# Reading a nanobody interface with a DUF7674 protein

The starting design is a 117-residue nanobody set against helices and loops of a DUF7674 domain-containing protein from a Lachnospiraceae bacterium.

Target sequence: MEMEYNELINDARKRIPEFDAEYRRQREEDILDADSGVHVVFAYAFVPIAVKAAESDDKNLQKEVFGFIEDMAKEKDKAVSEVCDFTVMEGLRDEVSEDILKPLLGRESLLSLSAVSGYMNAGG

Starting nanobody: QVQLQESGGGLVEAGGSLRLSCLGSGLVLDLNKVGWFRQAPGKEREFVASINWITGRTNYADSVKGRFTISRDNAKNTVYLQMSSLKPEDTAVYYCAGRLLIGEYVWGQGTQVTVSS

Structure prediction before any mutation:
């Protein structure tokens, strides 16, 4: 089944219980609301869970999170792959070393990581 | 969408302090990072400091570490650069820049900082 941009939040909530819990927490705390966009929701709720997964020994959480990231990276729809590239992968690279990330990434996620690795921090 | 406005520049003696402000307006939740860059006459624009809008993580150029502090007040949509122990070589136009979650940049207009010896 192809991932669709407008379903990404719901798809992630279904596949990753820990992301669902974090999303619900941020909704209850009024950090996020029903109008928060996909990039915002992924930056605020998904990326922290992905950082946690990358830095933990929790193999199930790693499989859930990085499997979802790889599925986004495979999508031909630019709206989906841009969430992966600009929000998820850039966020992960800022917080987690490449040595930790690379073993967790699939083929398309590795291509995404390579594309963002040339960025200067806050560069113009 | 997102607009940035700098303030707080001016003339200061060496060893002195200034605080720059960068006010964001519009869709500020779209910001990933906000940072300061500077450009002296005849030189390329260089990174000074940044703060992650979401996590608060900071980063600094080596030339300013220990002297400059970047901070944020998300309730006021404002990022500050507290500059201390200023040197003549800190003289430049200081630009606020925002990195958006969609990968684009937005820039302020710049504010002049002049440090006299």
């Amino acid at each position: 089944m192809e991932m669709e941009y407008n379903e990404l939040i719901n798809d992630a909530r279904k596949r990753i219980p820990e992301f669902d819990a974090e999303y619900r927490r941020q909704r209850e705390e009024d950090i996020l609301d029903a109008d928060s966009g996909v990039h915002v929701v992924f930056a605020y709720a998904f990326v922290p869970i992905a950082v946690k997964a990358a830095e933990s020994d929790d193999k199930n959480l790693q499989k859930e999170v990085f499997g979802f990231i790889e599925d986004m990276a495979k999508e031909k729809d630019k709206a989906v792959s841009e969430v992966c590239d600009f929000t998820v992968m850039e966020g992960l690279r800022d917080e987690v070393s490449e040595d930790i990330l690379k073993p967790l990434l699939g083929r398309e996620s590795l291509l995404s990581l390579s594309a963002v690795s040339g960025y200067m921090n806050a560069g113009g | 969408q997102v607009q940035l406005q700098e303030s707080g520049g001016g003339l200061v003696e060496a060893g002195g302090s200034l605080r720059l402000s960068c006010l964001g307006s519009g869709l500020v939740l779209d910001l990933n990072k906000v940072g300061w860059f500077r450009q002296a006459p005849g030189k390329e624009r260089e990174f000074v400091a940044s703060i992650n809008w979401i996590t608060g993580r900071t980063n600094y150029a080596d030339s300013v570490k220990g002297r400059f502090t970047i901070s944020r007040d998300n309730a006021k949509n404002t990022v500050y650069l507290q500059m201390s122990s200023l040197k003549p070589e800190d003289t430049a136009v200081y630009y606020c820049a925002g990195r958006l979650l969609i990968g684009e940049y937005v820039w302020g207009q710049g504010t002049q900082v002049t440090v006299s010896s």

Residues are numbered sequentially along each chain, not by an antibody scheme. All structures and effects here come from computation, not experiment.

The binder's L29, I54, L101 and I102 cover a patch formed by target H39, V40, A43 and Y44. Binder K33, R57 and R99 form salt bridges with target D94, E95 and E90, respectively. Each candidate is compared with the template, the best design so far, and its substitutions carry forward only if it becomes the new template.

## N32R

Problem: Rate N32R for predicted binding: helps, hurts, or neutral?

Solution: Neutral, so the template stays. In CDR1, N32 only grazes target E90. Arginine forms a salt bridge with it and a hydrogen bond to the target's F86 backbone. However, the pose shifts, costing binder L101 its backbone bond to target T87 and binder N59 its packing against target N121. Gains and losses plausibly cancel.

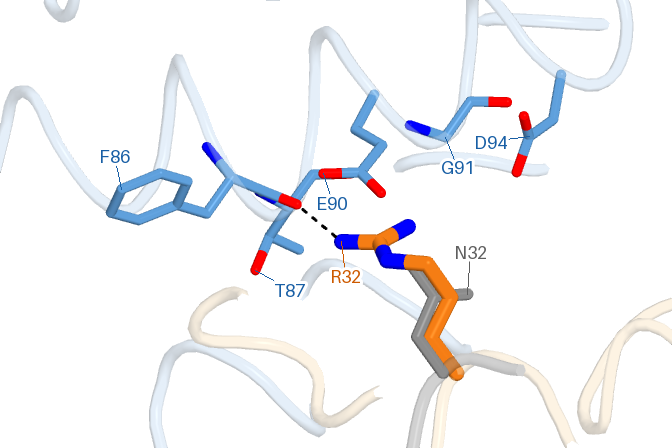
N32R, with the old side chain gray, the new one orange, and target residues including F86 and E90 blue. These views use one predicted model apiece and draw its polar contacts as dashes; only those that persist from model to model count as bonds in the text.

## Y105R

Problem: How does Y105R rate as a modification to binding?

Solution: Harmful, the prediction suggests. Y105 in CDR3 lightly brushes target M120, and the arginine variant has no reliable pose, so contacts cannot explain the decline.

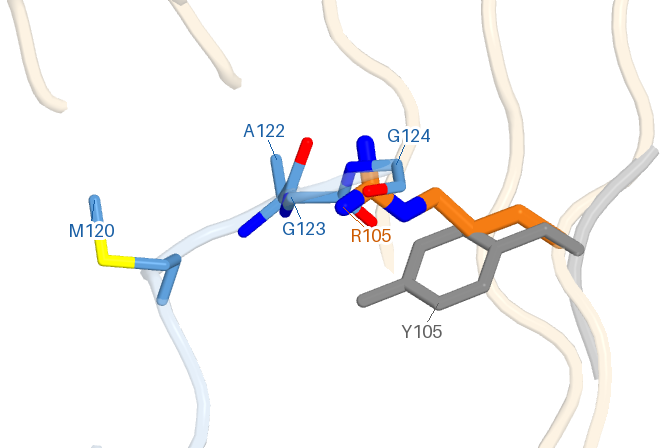
Y105R laid onto the earlier design's pose, with target M120, A122 and G123.

## Y105D

Problem: Consider Y105D. Does it raise, lower, or preserve predicted binding?

Solution: It raises it greatly, and becomes the template. Where tyrosine hardly reached target M120, aspartate rests against target Y119. Binder F37 also gains packing with target Y119, and binder R99 with M120. A shorter side chain may let this target loop settle closer, though charge could also matter.

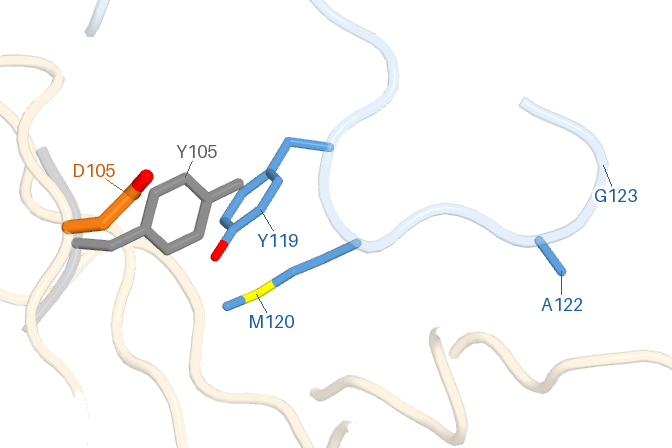
Y105D with target Y119, M120 and A122.

## S50R

Problem: Is the S50R variant predicted to bind more strongly?

Solution: No, it is predicted to bind more weakly. S50 in CDR2 lies against target M120 and hydrogen-bonds to its backbone. Arginine meets target Y119 instead, and binder F47 loses target M120 and A122. The long side chain probably crowds the loop.

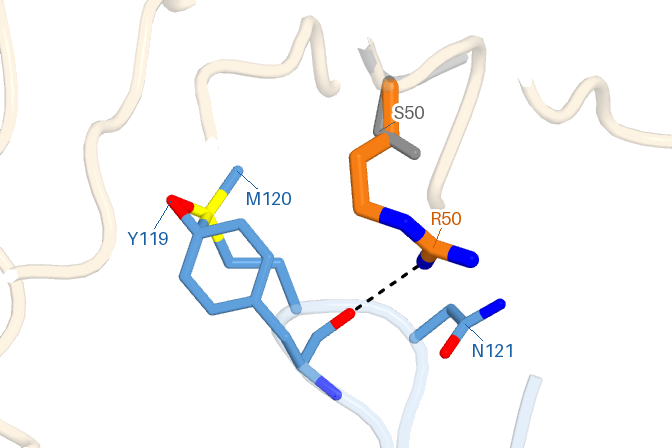
S50R with target Y119, M120 and N121.

## R99L

Problem: What would you expect from R99L?

Solution: Expect much weaker binding. R99 in CDR3 pairs with target E90 while lying against Y119 and M120. With leucine, no dependable pose emerges, suggesting that hydrophobic bulk cannot replace arginine's charge and reach.

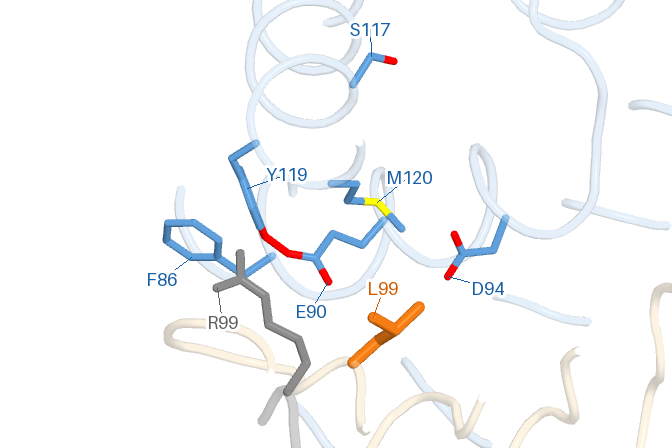
R99L with target E90, Y119 and M120.

## D30V/G35Y

Problem: Does D30V/G35Y help, hurt, or leave predicted binding alone?

Solution: It hurts badly. In CDR1, position 30 skims target V40 before and after. G35 just reaches target M120, whereas tyrosine finds no stable partner, and binder F47 and S50 both lose M120. Crowding by tyrosine is plausible, but neither substitution is tested alone.

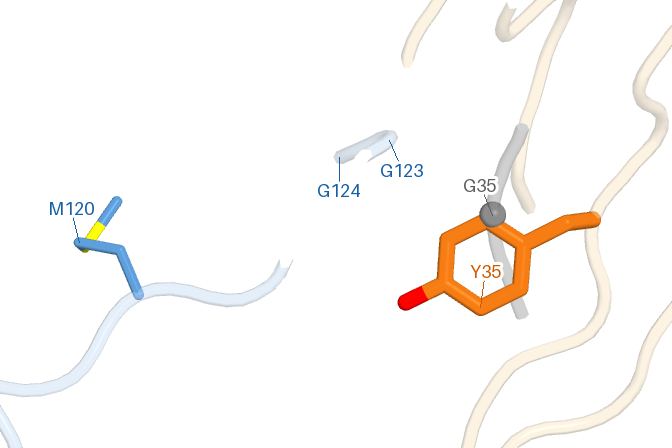
G35Y with target M120, G123 and G124.

## L29R

Problem: Rate L29R as a modification to binding.

Solution: Beneficial, by prediction, and it joins the template. Like leucine, arginine at this CDR1 position leans on target Y44, but it adds a hydrogen bond to the target's I31 backbone. Its hydrocarbon stem apparently preserves packing while its polar tip reaches farther.

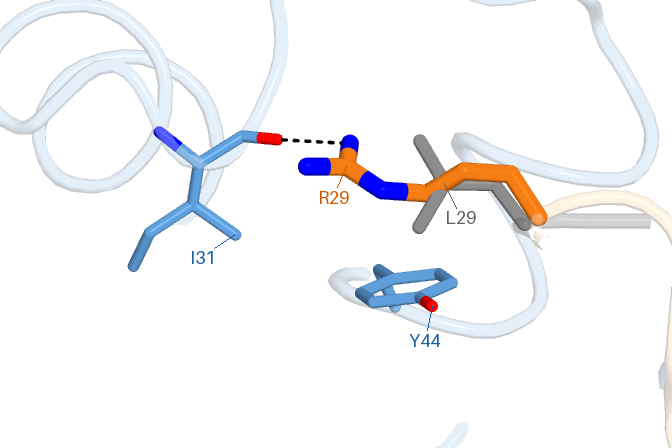
L29R with target I31 and Y44.

## L101V/I102V

Problem: Consider L101V/I102V. Is modelled binding raised, lowered, or preserved?

Solution: Sharply lowered. Both CDR3 positions still touch target H39, and V101 keeps the backbone bonds to target H39 and T87, but loses leucine's packing against V40 and A43. Binder K33 and R99 also lose target Y119. Shortening both side chains may underfill the patch, and a new salt bridge from binder R29 to target D33 does not compensate.

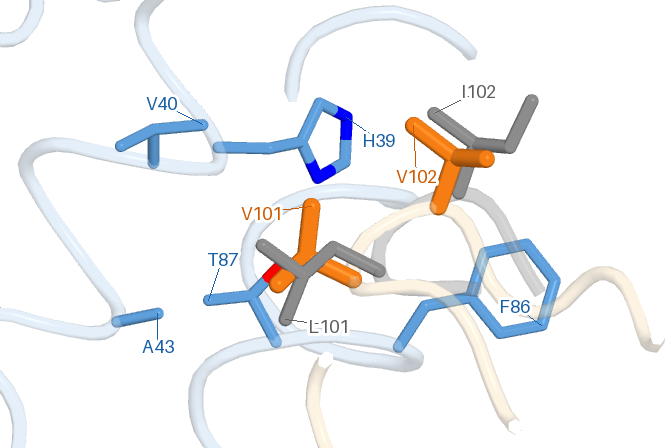
L101V/I102V with target H39, V40 and A43.

## N59R/D105F

Problem: Is N59R/D105F predicted to bind more strongly?

Solution: No, far more weakly. N59 in CDR2 has only glancing contact with target M120 and A122, while D105 sits against target Y119. The variant cannot be placed with confidence. Restoring an aromatic ring at 105 may undo the earlier gain, though N59R could contribute.

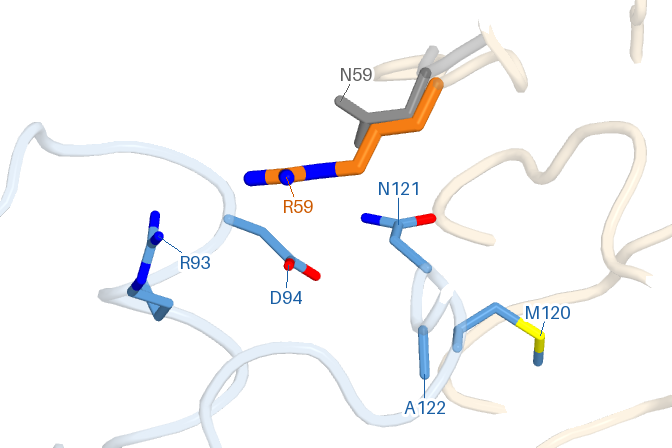
N59R with target D94, M120, N121 and A122.

## R99I/L101S

Problem: What would you expect if R99I/L101S were applied?

Solution: Expect far weaker binding. No trustworthy pose remains. Isoleucine lacks the charge that paired with target E90, and serine lacks the bulk that covered target H39, V40 and A43, so two CDR3 anchors are probably compromised together.

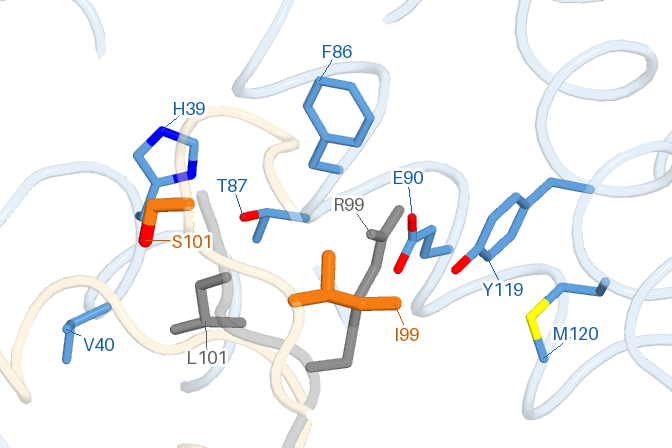
R99I/L101S with target H39, V40, E90 and Y119.

## N32R on the L29R/Y105D template

Problem: Rate N32R in this setting: helps, hurts, or neutral?

Solution: It hurts predicted binding severely. Arginine again turns marginal contacts into bonds with target E90 and the F86 backbone. Now, however, binder L101 loses its backbone bonds to target H39 and T87, and binder K33 its bond to target Y119. This template may simply have more to lose.

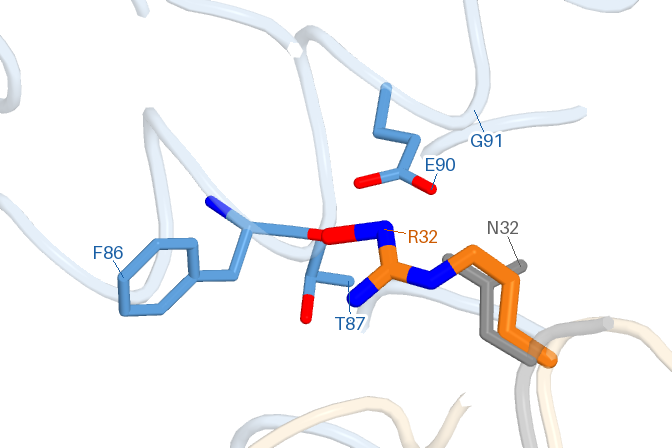
N32R with target F86, T87 and E90.

## T55N/I102T

Problem: How would you rate T55N/I102T as a modification?

Solution: Beneficial for computed binding, and both substitutions enter the template. In CDR2, N55 keeps threonine's hydrogen bond to target E95 but not its packing. In CDR3, T102 meets target H39 as isoleucine did. These contacts do not explain the gain.

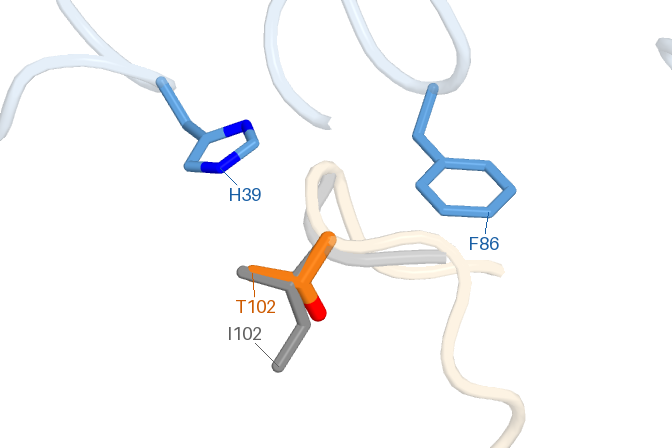
I102T with target H39 and F86.

## S50T/I54M

Problem: Does S50T/I54M raise, lower, or preserve predicted binding?

Solution: It lowers it greatly. M54 retains isoleucine's packing against target A43 and Y44, but T50 loses serine's hold on target M120, and binder K33 loses its bond to target Y119. Even an extra methyl at 50 may be too much, although methionine could share the blame.

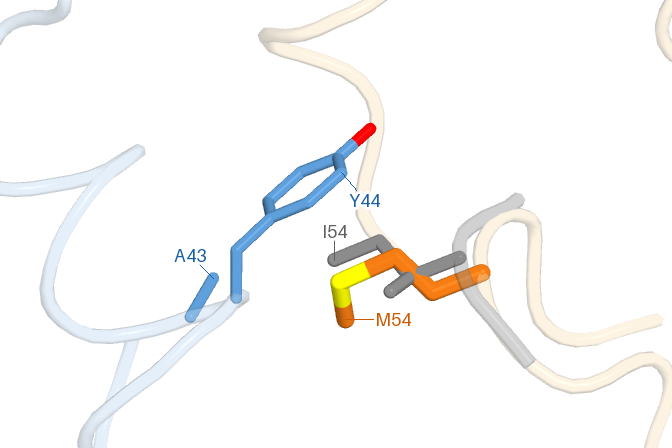
I54M with target A43 and Y44.

## N59R/G103A

Problem: Is stronger binding predicted for N59R/G103A?

Solution: No, weaker. Position 59 trades a hydrogen bond to target N121 for one to the target's D94 backbone. In CDR3, A103 presses on target F86, which glycine only skimmed. Binder K33 gains a salt bridge to target E90 but loses Y119. Releasing the target loop may outweigh the additions.

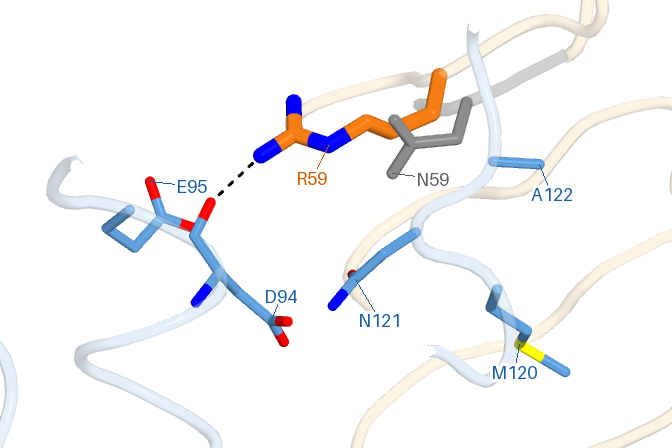
N59R with target D94, E95 and N121.

## R29I/L101V

Problem: What should we expect from R29I/L101V?

Solution: Expect weaker binding. I29 still covers target V40 and Y44 but lacks arginine's hydrogen bonds to target I31 and Y44. This time V101 keeps all of leucine's partners. The lost bonds are a plausible cause, but the pair leaves that unproven.

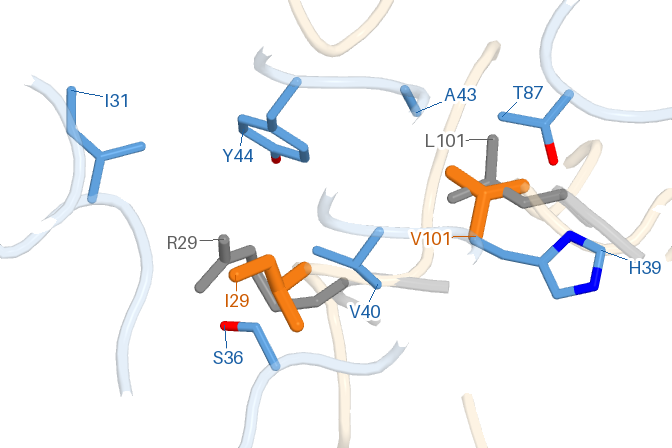
R29I/L101V with target I31, H39, V40 and Y44.

## R29K/N32T

Problem: Rate R29K/N32T for modelled binding: helps, hurts, or neutral?

Solution: It hurts greatly. In the template, R29 bonds to target I31 and Y44, while N32 grazes target F86 and E90. The variant has no convincing pose to explain the drop, but keeping a positive charge at 29 is evidently insufficient in this pair.

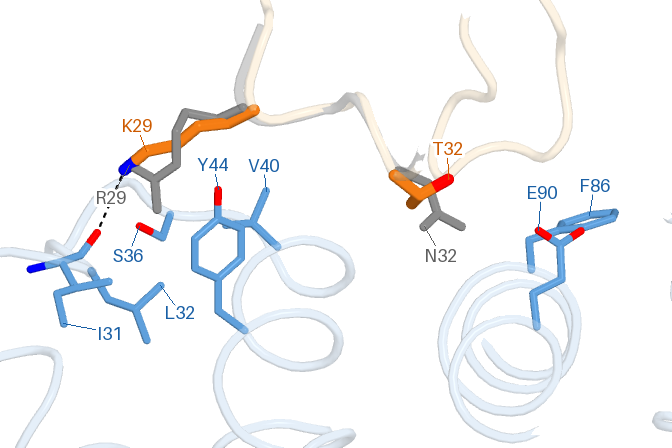
R29K/N32T with target I31, Y44, F86 and E90.

## L29R/T55N/I102T/Y105D

The best design overall carries these four substitutions. It is predicted to bind far better than the start, with a confidently modelled interface.

Final sequence: QVQLQESGGGLVEAGGSLRLSCLGSGLVRDLNKVGWFRQAPGKEREFVASINWINGRTNYADSVKGRFTISRDNAKNTVYLQMSSLKPEDTAVYYCAGRLLTGEDVWGQGTQVTVSS

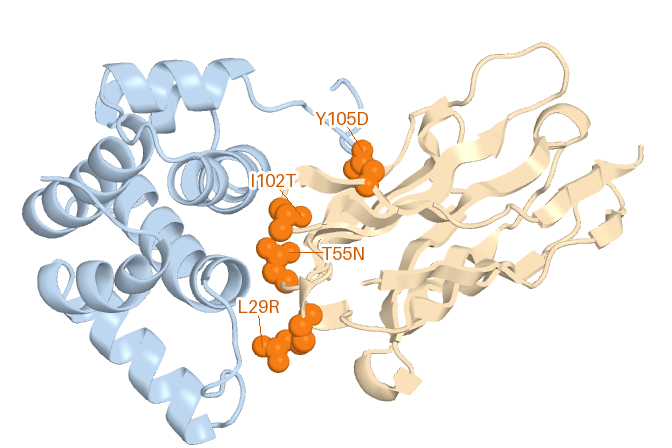
The final complex, with the target pale blue, the binder pale orange, and side chains that differ from the start as orange spheres.

What does this target want? The predictions favor positive binder residues K33, R57 and R99 facing target D94, E95 and E90, with R99 the most directly supported. They favor hydrophobic I54 and L101 on the target's H39–Y44 patch, and arginine at 29 for both packing and hydrogen bonding. Polar N55 and T102 are supported only as a pair.

Along the target's Y119–A122 loop, the predictions favor compact binder residues, especially S50 and D105, beside aromatic F37 and F47. They argue against adding bulk there, shortening 101 and 102 together to valine, or gaining a salt bridge at the cost of existing backbone hydrogen bonds.